# Side-chain replacements in a minibinder against a peptide ABC transporter substrate-binding protein

The target was a peptide ABC transporter substrate-binding protein from Cyanobacteriota, possibly a single domain of it, and the binder was an 82-residue minibinder.

Target sequence: MPQAFMPSILSNPALQVTIEPAAEPGREIIRILVIGSAHGVERIIHELYRLGFAEVREWSKPQPTGRINEIMRVLTRYVLAE

Starting binder sequence: DLNEIIFRITIEDEAGDRVIIDLLRSGTIIITTFDDEGIREVIIPPPPGVTNDEAAEELFRQAIIKVRRIFRKVRARIRARQ

Computed backbone of the complex, before any changes:
Amino acid sequence: MPQAFMPSILSNPALQVTIEPAAEPGREIIRILVIGSAHGVERIIHELYRLGFAEVREWSKPQPTGRINEIMRVLTRYVLAE
Amino acid sequence: DLNEIIFRITIEDEAGDRVIIDLLRSGTIIITTFDDEGIREVIIPPPPGVTNDEAAEELFRQAIIKVRRIFRKVRARIRARQ
């Protein structure tokens, strides 16, 4: 009989954990989520651009939140040790 | 409803620390901080006669302050791992 009868489970090796790739040790990320009307979110992003925080193109495309006339945009920032 | 949240900015890092800045329809700003010390809430009522546009400007200002604080905390954490 073929050993294929050992079905889906290997003894202790079946406990292997799937590990998400870790962030690099020398950096981490920060996420900034802006939620509101499309006009208000555009205004917030423009003000952050004027203050030199982020370019407008760095933000995600608008995503609906499920509420009427409400969107979300996300900025991901990488932080390094100085 | 004056308690409705019309804008929300959320700032989060990889450690699960989070700052939420809400602008209510009343013009009130609520800042909620989640970190290893627990949950802290700061409520900033609008000055008399402040328009929604002016209240939104205060929200932008608070967002920048909190982003800078979180960047500093993350940089310190990365240095501590070296």
């Amino acid at each position: 009989m073929p050993q294929a009868f050992m079905p889906s489970i290997l003894s202790n090796p079946a406990l292997q954990v799937t590990i998400e790739p870790a962030a690099e040790p020398g950096r981490e990320i920060i996420r900034i989520l802006v939620i509101g009307s499309a006009h208000g979110v555009e205004r917030i992003i423009h003000e952050l651009y004027r203050l030199g925080f982020a370019e407008v193109r760095e933000w995600s495309k608008p995503q609906p939140t499920g509420r009427i006339n409400e969107i979300m945009r996300v900025l991901t920032r990488y932080v390094l040790a100085e | 409803d004056l308690n409705e949240i019309i804008f929300r900015i959320t700032i989060e890092d990889e450690a699960g620390d989070r700052v939420i800045i809400d602008l209510l329809r009343s013009g009130t700003i609520i800042i909620t901080t989640f970190d290893d010390e627990g949950i802290r809430e700061v409520i900033i009522p609008p000055p008399p006669g402040v328009t929604n546009d002016e209240a939104a400007e205060e929200l932008f200002r608070q967002a920048i302050i909190k982003v800078r604080r979180i960047f500093r905390k993350v940089r310190a954490r990365i240095r501590a791992r070296q």

All structures and outcomes described here came from computation, and none from experiment.

## The site

In the starting model, the binder's first strand paired with a target strand, with backbone hydrogen bonds from binder Arg8, Thr10 and Glu12 to target Ile35, Leu33 and Arg31, respectively. The binder's first helix ran along a target helix bearing Arg43, Ile44, Glu47, Leu48 and Leu51. It then crossed a hydrophobic patch formed by target Ile30, Ile32, Phe53 and Val79, bordered by target Arg77, and ended near target Glu28.

Each design was made from the running best and compared with it, beginning with the starting binder.

## Design 1: arginine 8 to tryptophan

Modelling placed arginine 8 to tryptophan below the running best. On the binder's first strand, Arg8 had rested against target Ile35 and shared a backbone hydrogen bond with it. Trp8 lost both interactions and met target Ser8 as the binder shifted, while binder Phe7 left target Gly36 and Gly40, and binder Ile9 left target Ile44. The rigid indole may have fitted the strand pairing less well than a flexible arginine. Arg8 was kept.

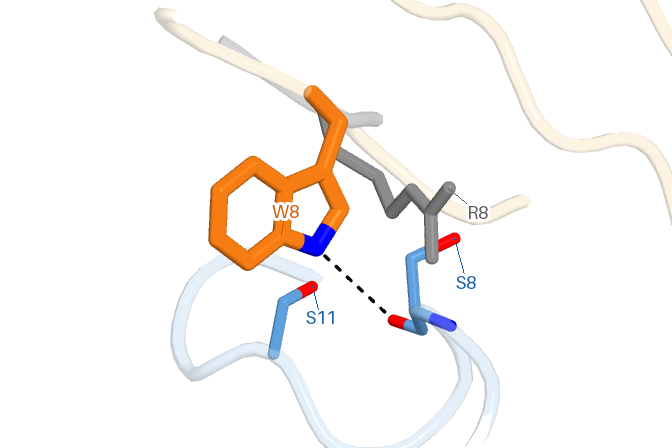
Arginine 8 to tryptophan, with the old binder laid onto the new pose, the old side chain in gray, the new one in orange and target Ser8 and Ser11 in blue. Throughout, dashed lines are the polar contacts of just the one model drawn; only those that persist from model to model count as bonds in the text.

## Design 2: arginine 8 to phenylalanine

Arginine 8 to phenylalanine amounted to a predicted setback. The binder again moved, with Phe8 giving up target Ile35 for Asn12. Its neighbours on the strand lost their packing on target Gly36, Gly40 and Ile44 and found target Pro13 and Leu15. Two different rings had now displaced the strand, suggesting that aromatic side chains did not suit this position. Arg8 stayed.

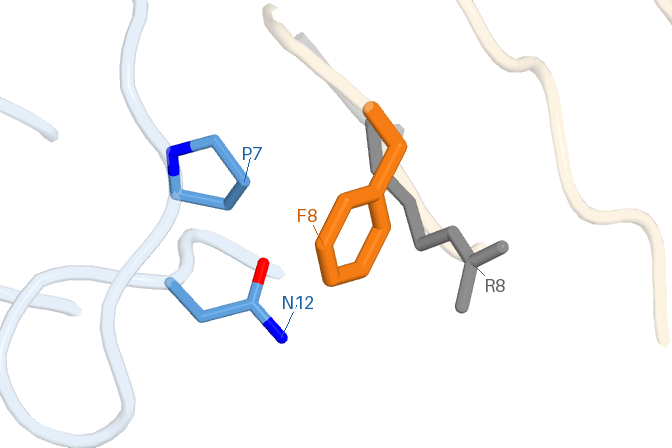
Arginine 8 to phenylalanine near target Pro7 and Asn12, with the old binder laid onto the new pose.

## Design 3: isoleucine 78 to glutamine

The isoleucine 78 to glutamine variant was predicted to bind far less tightly than the running best. Near the end of the binder helix, Ile78 had nestled among target Gly26, Arg27, Glu28, Leu80 and Ala81. Gln78 retained only Glu28 and Ala81, and the pose shifted, separating binder Glu14 from its packing on target Ile29 and binder Phe60 from target Arg43. A flexible polar amide was probably a poor substitute for a branched hydrocarbon in this niche, and the replacement was dropped.

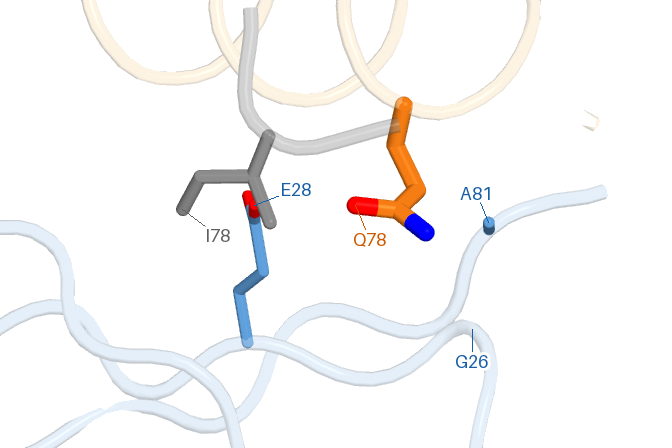
Isoleucine 78 to glutamine near target Gly26, Glu28 and Ala81, with the old binder laid onto the new pose.

## Design 4: isoleucine 78 to threonine

Isoleucine 78 to threonine was worth a look because it greatly impaired predicted binding. The binder could no longer be placed reliably on the target, so there were no new contacts to interpret. Threonine branches like isoleucine but is smaller and more polar. Taken with glutamine, it suggested that the niche needed hydrophobic bulk and that branching alone was insufficient. Ile78 remained.

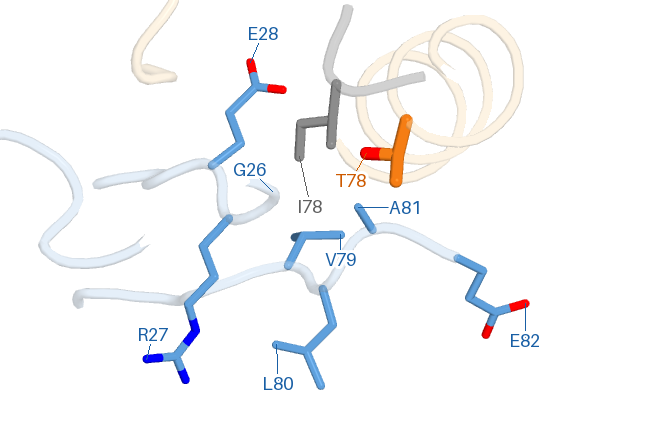
Isoleucine 78 to threonine, with target Gly26 to Glu28 and Val79 to Glu82.

## Design 5: phenylalanine 7 to leucine

The binder was altered by phenylalanine 7 to leucine, and its predicted grip on the target tightened. On the first strand, Phe7 had lain against target Gly36, Gly40 and Ile44, and Leu7 kept the last two. Glycine leaves the surface of a helix open to close approach, and the smaller leucine may have settled there more comfortably, although no added contact explained the gain. This design became the running best.

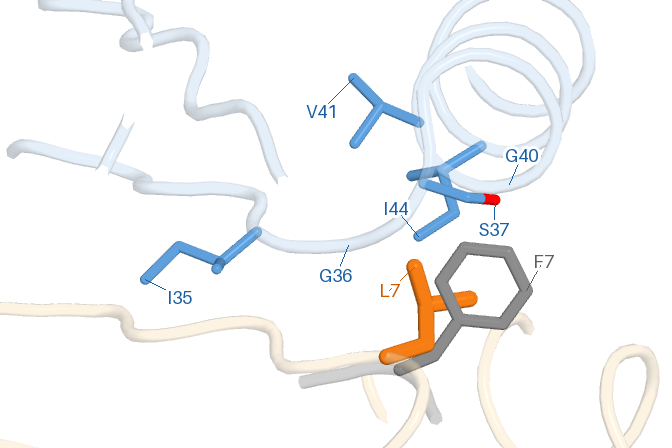
Phenylalanine 7 to leucine, with target Gly36, Gly40, Val41 and Ile44.

## Design 6: isoleucine 70 to methionine

Predicted binding after isoleucine 70 to methionine was about the same. Both side chains reached from the binder helix to target Ile30, so either hydrophobic shape seemed adequate. Elsewhere, binder Arg75 gained contact with target Ala81, and binder Leu59 lost contact with target Ile44. The running best kept Ile70.

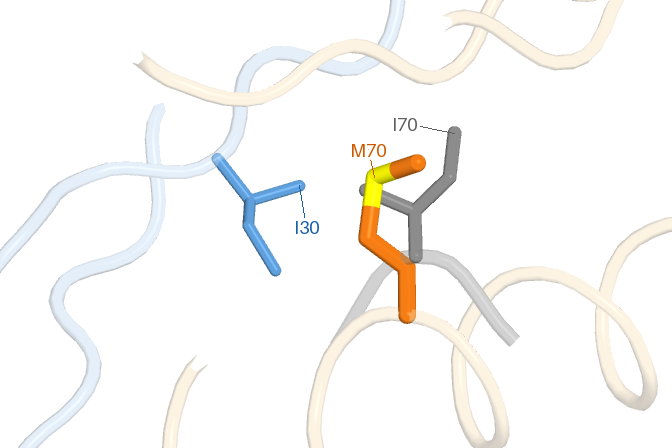
Isoleucine 70 to methionine, with target Ile30.

## Design 7: phenylalanine 71 to glutamate

Modelling placed phenylalanine 71 to glutamate above the running best. Phe71, on the binder helix, had touched target Ile30, Phe53, Arg77 and Val79. Glu71 still leaned on Ile30 and formed a salt bridge with target Arg77, while binder Ile9 gained contact with target Val34. At this border of the hydrophobic patch, a complementary charge may have been more useful than broad aromatic packing. Glu71 joined Leu7 in the running best.

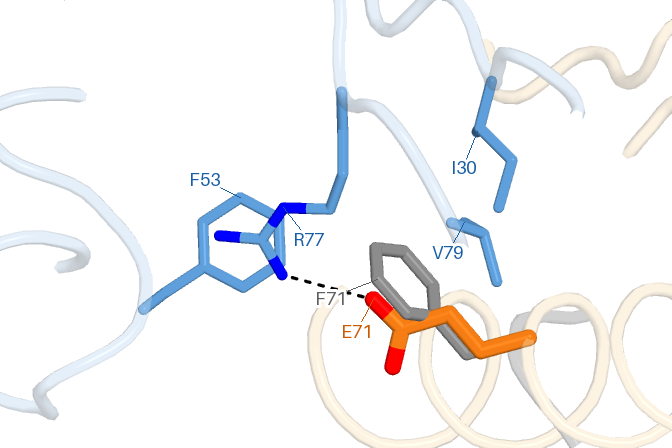
Phenylalanine 71 to glutamate, with target Ile30, Phe53, Arg77 and Val79.

## Design 8: threonine 10 to methionine and glutamate 12 to aspartate

Threonine 10 to methionine with glutamate 12 to aspartate amounted to a neutral change in the prediction. These binder strand positions kept their hydrogen bonds to target Leu33 and Arg31. Such bonds use only backbone atoms, which probably explained the tolerance. Binder Asp12 also touched target Ile19, and binder Glu57 formed a salt bridge with target Arg43, without net benefit. Neither replacement was carried forward.

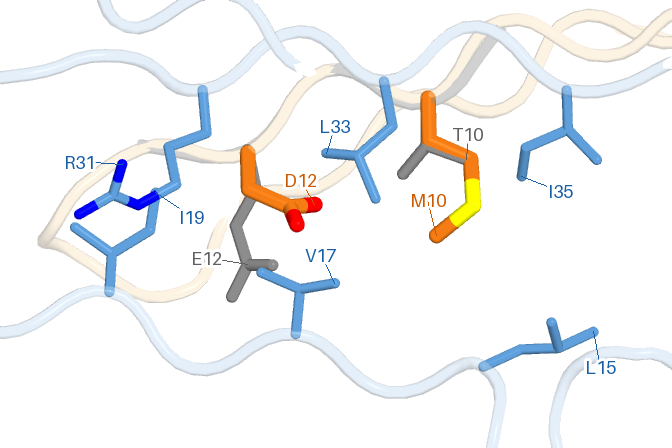
Threonine 10 to methionine and glutamate 12 to aspartate near target Ile19, Arg31, Leu33 and Ile35, with the old binder laid onto the new pose.

## Design 9: alanine 56 to lysine and phenylalanine 60 to serine

The variant with alanine 56 to lysine and phenylalanine 60 to serine was predicted to bind more tightly than the running best. The positions lay one turn apart on the binder helix. Ala56 had scarcely reached target Arg43, whereas Lys56 lay against both Arg43 and Ile44, presumably using its long hydrocarbon stem. Phe60 had covered target Arg43, Ile44 and Glu47, and the small Ser60 sat against Glu47 and Leu48.

Nearby, binder Leu7 gained target Val41 and binder Glu57 gained target Glu47. Binder Ile9 lost target Ile44, and binder Asp53 kept only its salt bridge to target Arg43. Moving bulk along the helix may have improved the fit, but neither replacement was tested alone, so the credit belonged to the pair. Both entered the running best.

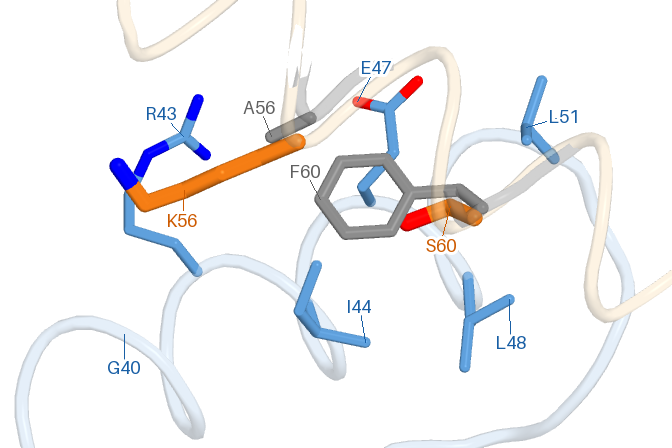
Alanine 56 to lysine and phenylalanine 60 to serine near target Arg43, Ile44, Glu47 and Leu48, with the old binder laid onto the new pose.

## Design 10: threonine 10 to isoleucine

Threonine 10 to isoleucine was worth a look because it hardly moved predicted binding. Binder Ile10 preserved the backbone hydrogen bond to target Leu33 and added packing against target Ile35. Both residues are beta-branched and suit a strand, and the extra hydrophobic contact apparently counted for little. Thr10 was retained.

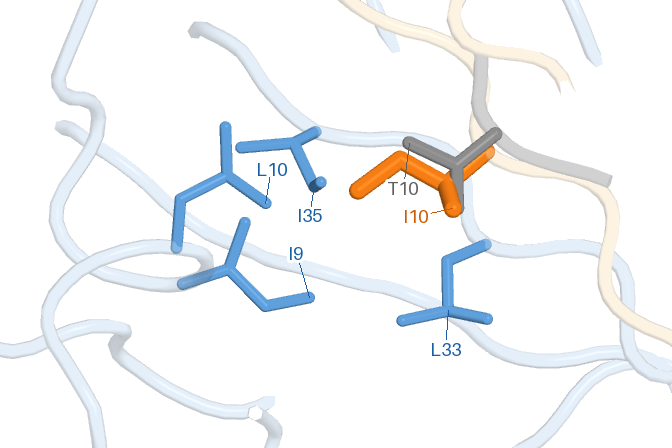
Threonine 10 to isoleucine, with target Ile9, Leu10, Leu33 and Ile35.

## Design 11: isoleucine 5 to valine and glutamate 41 to threonine

The binder was altered by isoleucine 5 to valine and glutamate 41 to threonine, and its modelled grip stayed much as it was. Position 5 lay in a binder loop and position 41 on the binder's fourth strand. Neither made lasting contact with the target before or after, which was consistent with the outcome. Both replacements were set aside.

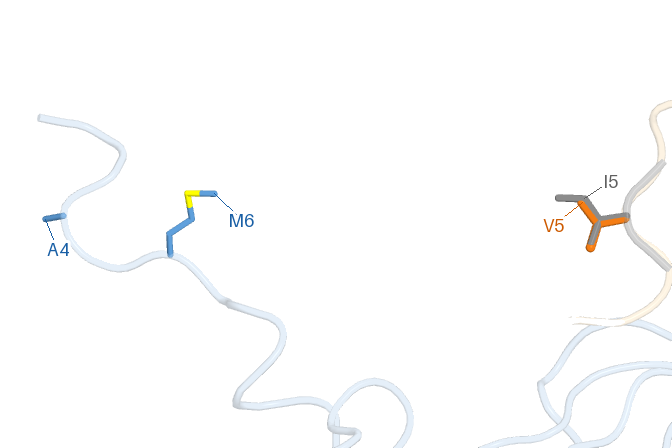
Isoleucine 5 to valine, with target Ala4 and Met6.

## Design 12: isoleucine 5 to valine and glutamate 14 to alanine

Computed binding after isoleucine 5 to valine and glutamate 14 to alanine was essentially unchanged. Binder position 5 again had no stable partner. In another binder loop, Glu14 had touched target Ile19, Ala22, Glu28 and Ile29 and hydrogen-bonded to the backbones of Ala22 and Ile29. Ala14 only grazed this surface, but it also removed a negative charge from beside target Glu28. Lost contacts and relieved repulsion may have cancelled. The running best stood.

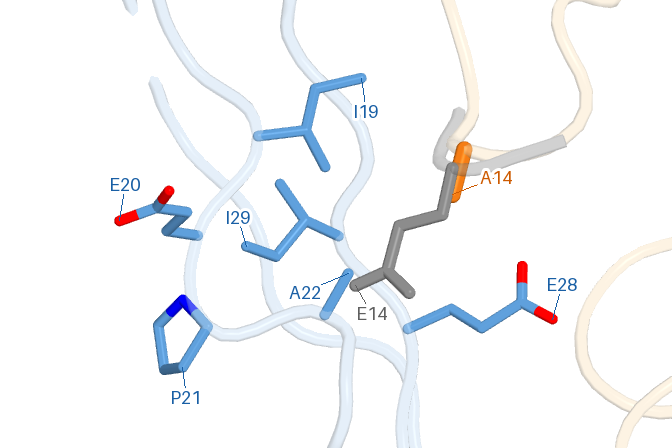
Glutamate 14 to alanine, with target Ile19, Ala22, Glu28 and Ile29.

## Design 13: isoleucine 5 to proline

Modelling placed isoleucine 5 to proline level with the running best. Unlike Ile5, binder Pro5 settled against target Phe5 and Met6. A loop can often accommodate proline's restricted backbone, but these contacts near the target's amino terminus seemed to add little. Ile5 was kept.

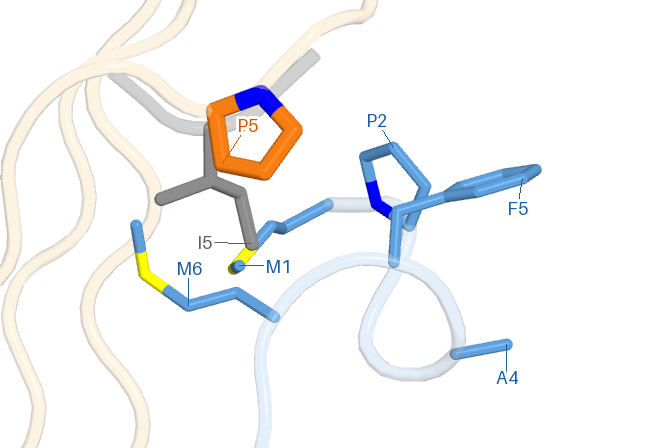
Isoleucine 5 to proline, with target Ala4, Phe5 and Met6.

## Design 14: isoleucine 70 to valine and arginine 75 to alanine

Isoleucine 70 to valine with arginine 75 to alanine was, in sum, predicted to be neutral. On the binder helix, Val70 still reached target Ile30, while Ala75 gave up most of the arginine's contact with target Leu80 and Ala81. Binder Arg79 met target Ala81 and binder Glu57 paired with target Arg43, possibly compensating. Neither replacement was adopted.

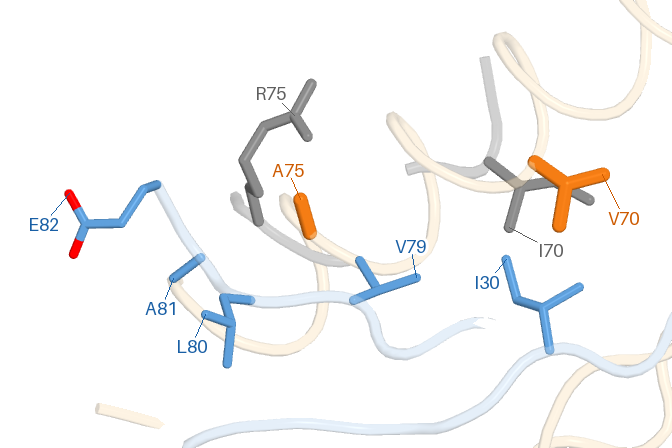
Isoleucine 70 to valine and arginine 75 to alanine, with target Ile30, Val79, Leu80 and Ala81.

## Design 15: isoleucine 70 to valine

The variant with isoleucine 70 to valine alone was expected to bind about as tightly as the running best. Contact with target Ile30 survived the loss of one carbon, and the salt bridge from binder Glu57 to target Arg43 again appeared without evident benefit. As with methionine, the exact hydrophobic shape seemed to matter little. Ile70 stayed.

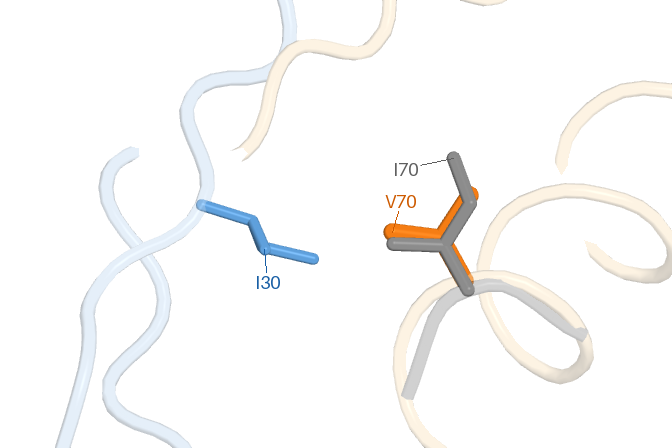
Isoleucine 70 to valine, with target Ile30.

## Design 16: valine 67 to isoleucine

Valine 67 to isoleucine deserved a look because it left predicted binding about where it was. Both residues reached from the binder helix to target Ile32 and Phe53. The salt bridge from binder Glu71 to target Arg77 disappeared at no clear cost, a reason for caution in attributing the earlier gain at position 71 to that bridge alone. Val67 was retained.

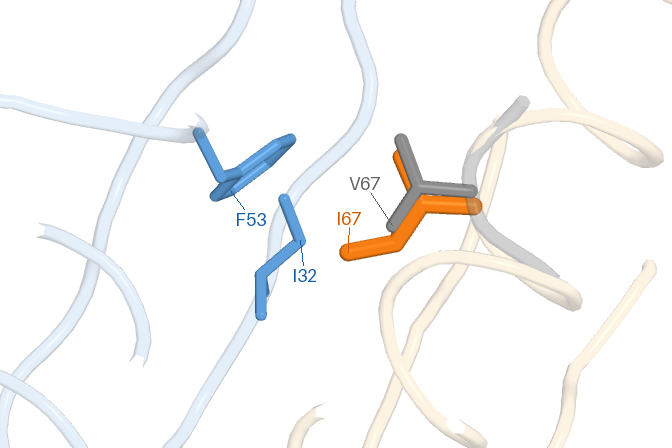
Valine 67 to isoleucine, with target Ile32 and Phe53.

## Design 17: aspartate 53 to glutamate

The binder was altered by aspartate 53 to glutamate, and its predicted grip held roughly steady. Early in the binder helix, either acid formed a salt bridge with target Arg43, whose flexibility probably absorbed the difference in length. Asp53 was kept.

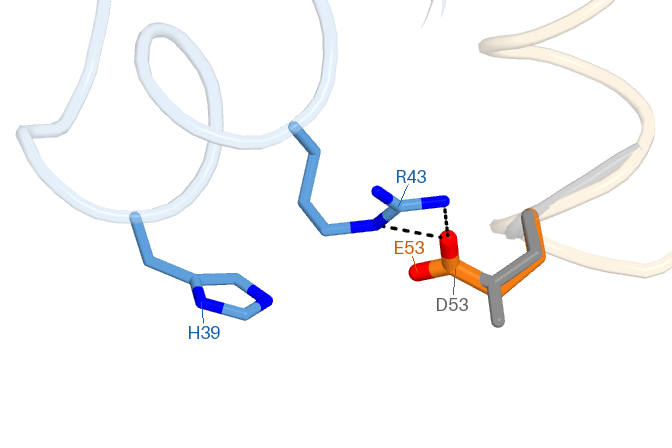
Aspartate 53 to glutamate, with target His39 and Arg43.

## The overall best design

Design 9 was the best overall and was predicted to bind far better than the start. It carried phenylalanine 7 to leucine, alanine 56 to lysine, phenylalanine 60 to serine and phenylalanine 71 to glutamate, and its interface was modelled with confidence.

Final binder sequence: DLNEIILRITIEDEAGDRVIIDLLRSGTIIITTFDDEGIREVIIPPPPGVTNDEAKEELSRQAIIKVRRIERKVRARIRARQ

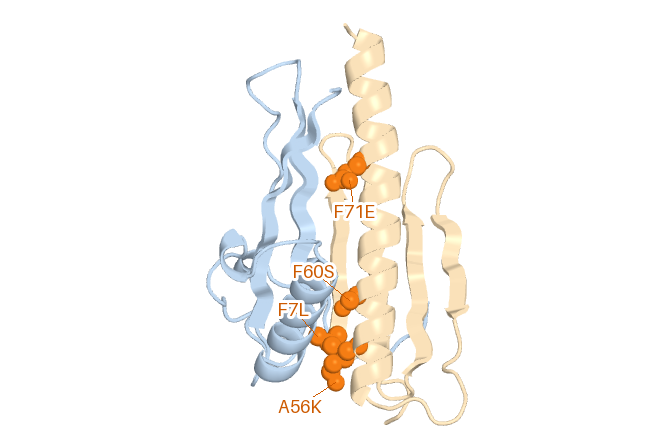
The whole final complex, with the target in pale blue, the binder in pale orange and the side chains that differ from the start as orange spheres.

## What this target wanted from a binder

The predictions favored a binder strand paired with target Arg31 to Ile35, with leucine over phenylalanine at binder position 7 and arginine at position 8. Along the binder helix, they favored long Lys56 together with small Ser60, glutamate at position 71 near target Arg77, and hydrophobic Ile78 in the niche between target Gly26 and Ala81.

Binder Ile11, Ile64, Val67, Ile70 and Val74 covered the target's hydrophobic surface, with conservative replacements tolerated at 67 and 70 and the others untested. Salt bridges flanked this surface, from binder Asp53 to target Arg43 and from binder Arg77 and Arg81 to target Glu28. The replacements tried at binder positions 5, 10, 12, 14, 41, 53 and 75, some only in pairs, made little predicted difference.

The predictions argued against aromatic rings at binder position 8 and, most strongly, against polar replacements at position 78, all of which disturbed the placement of the binder on the target.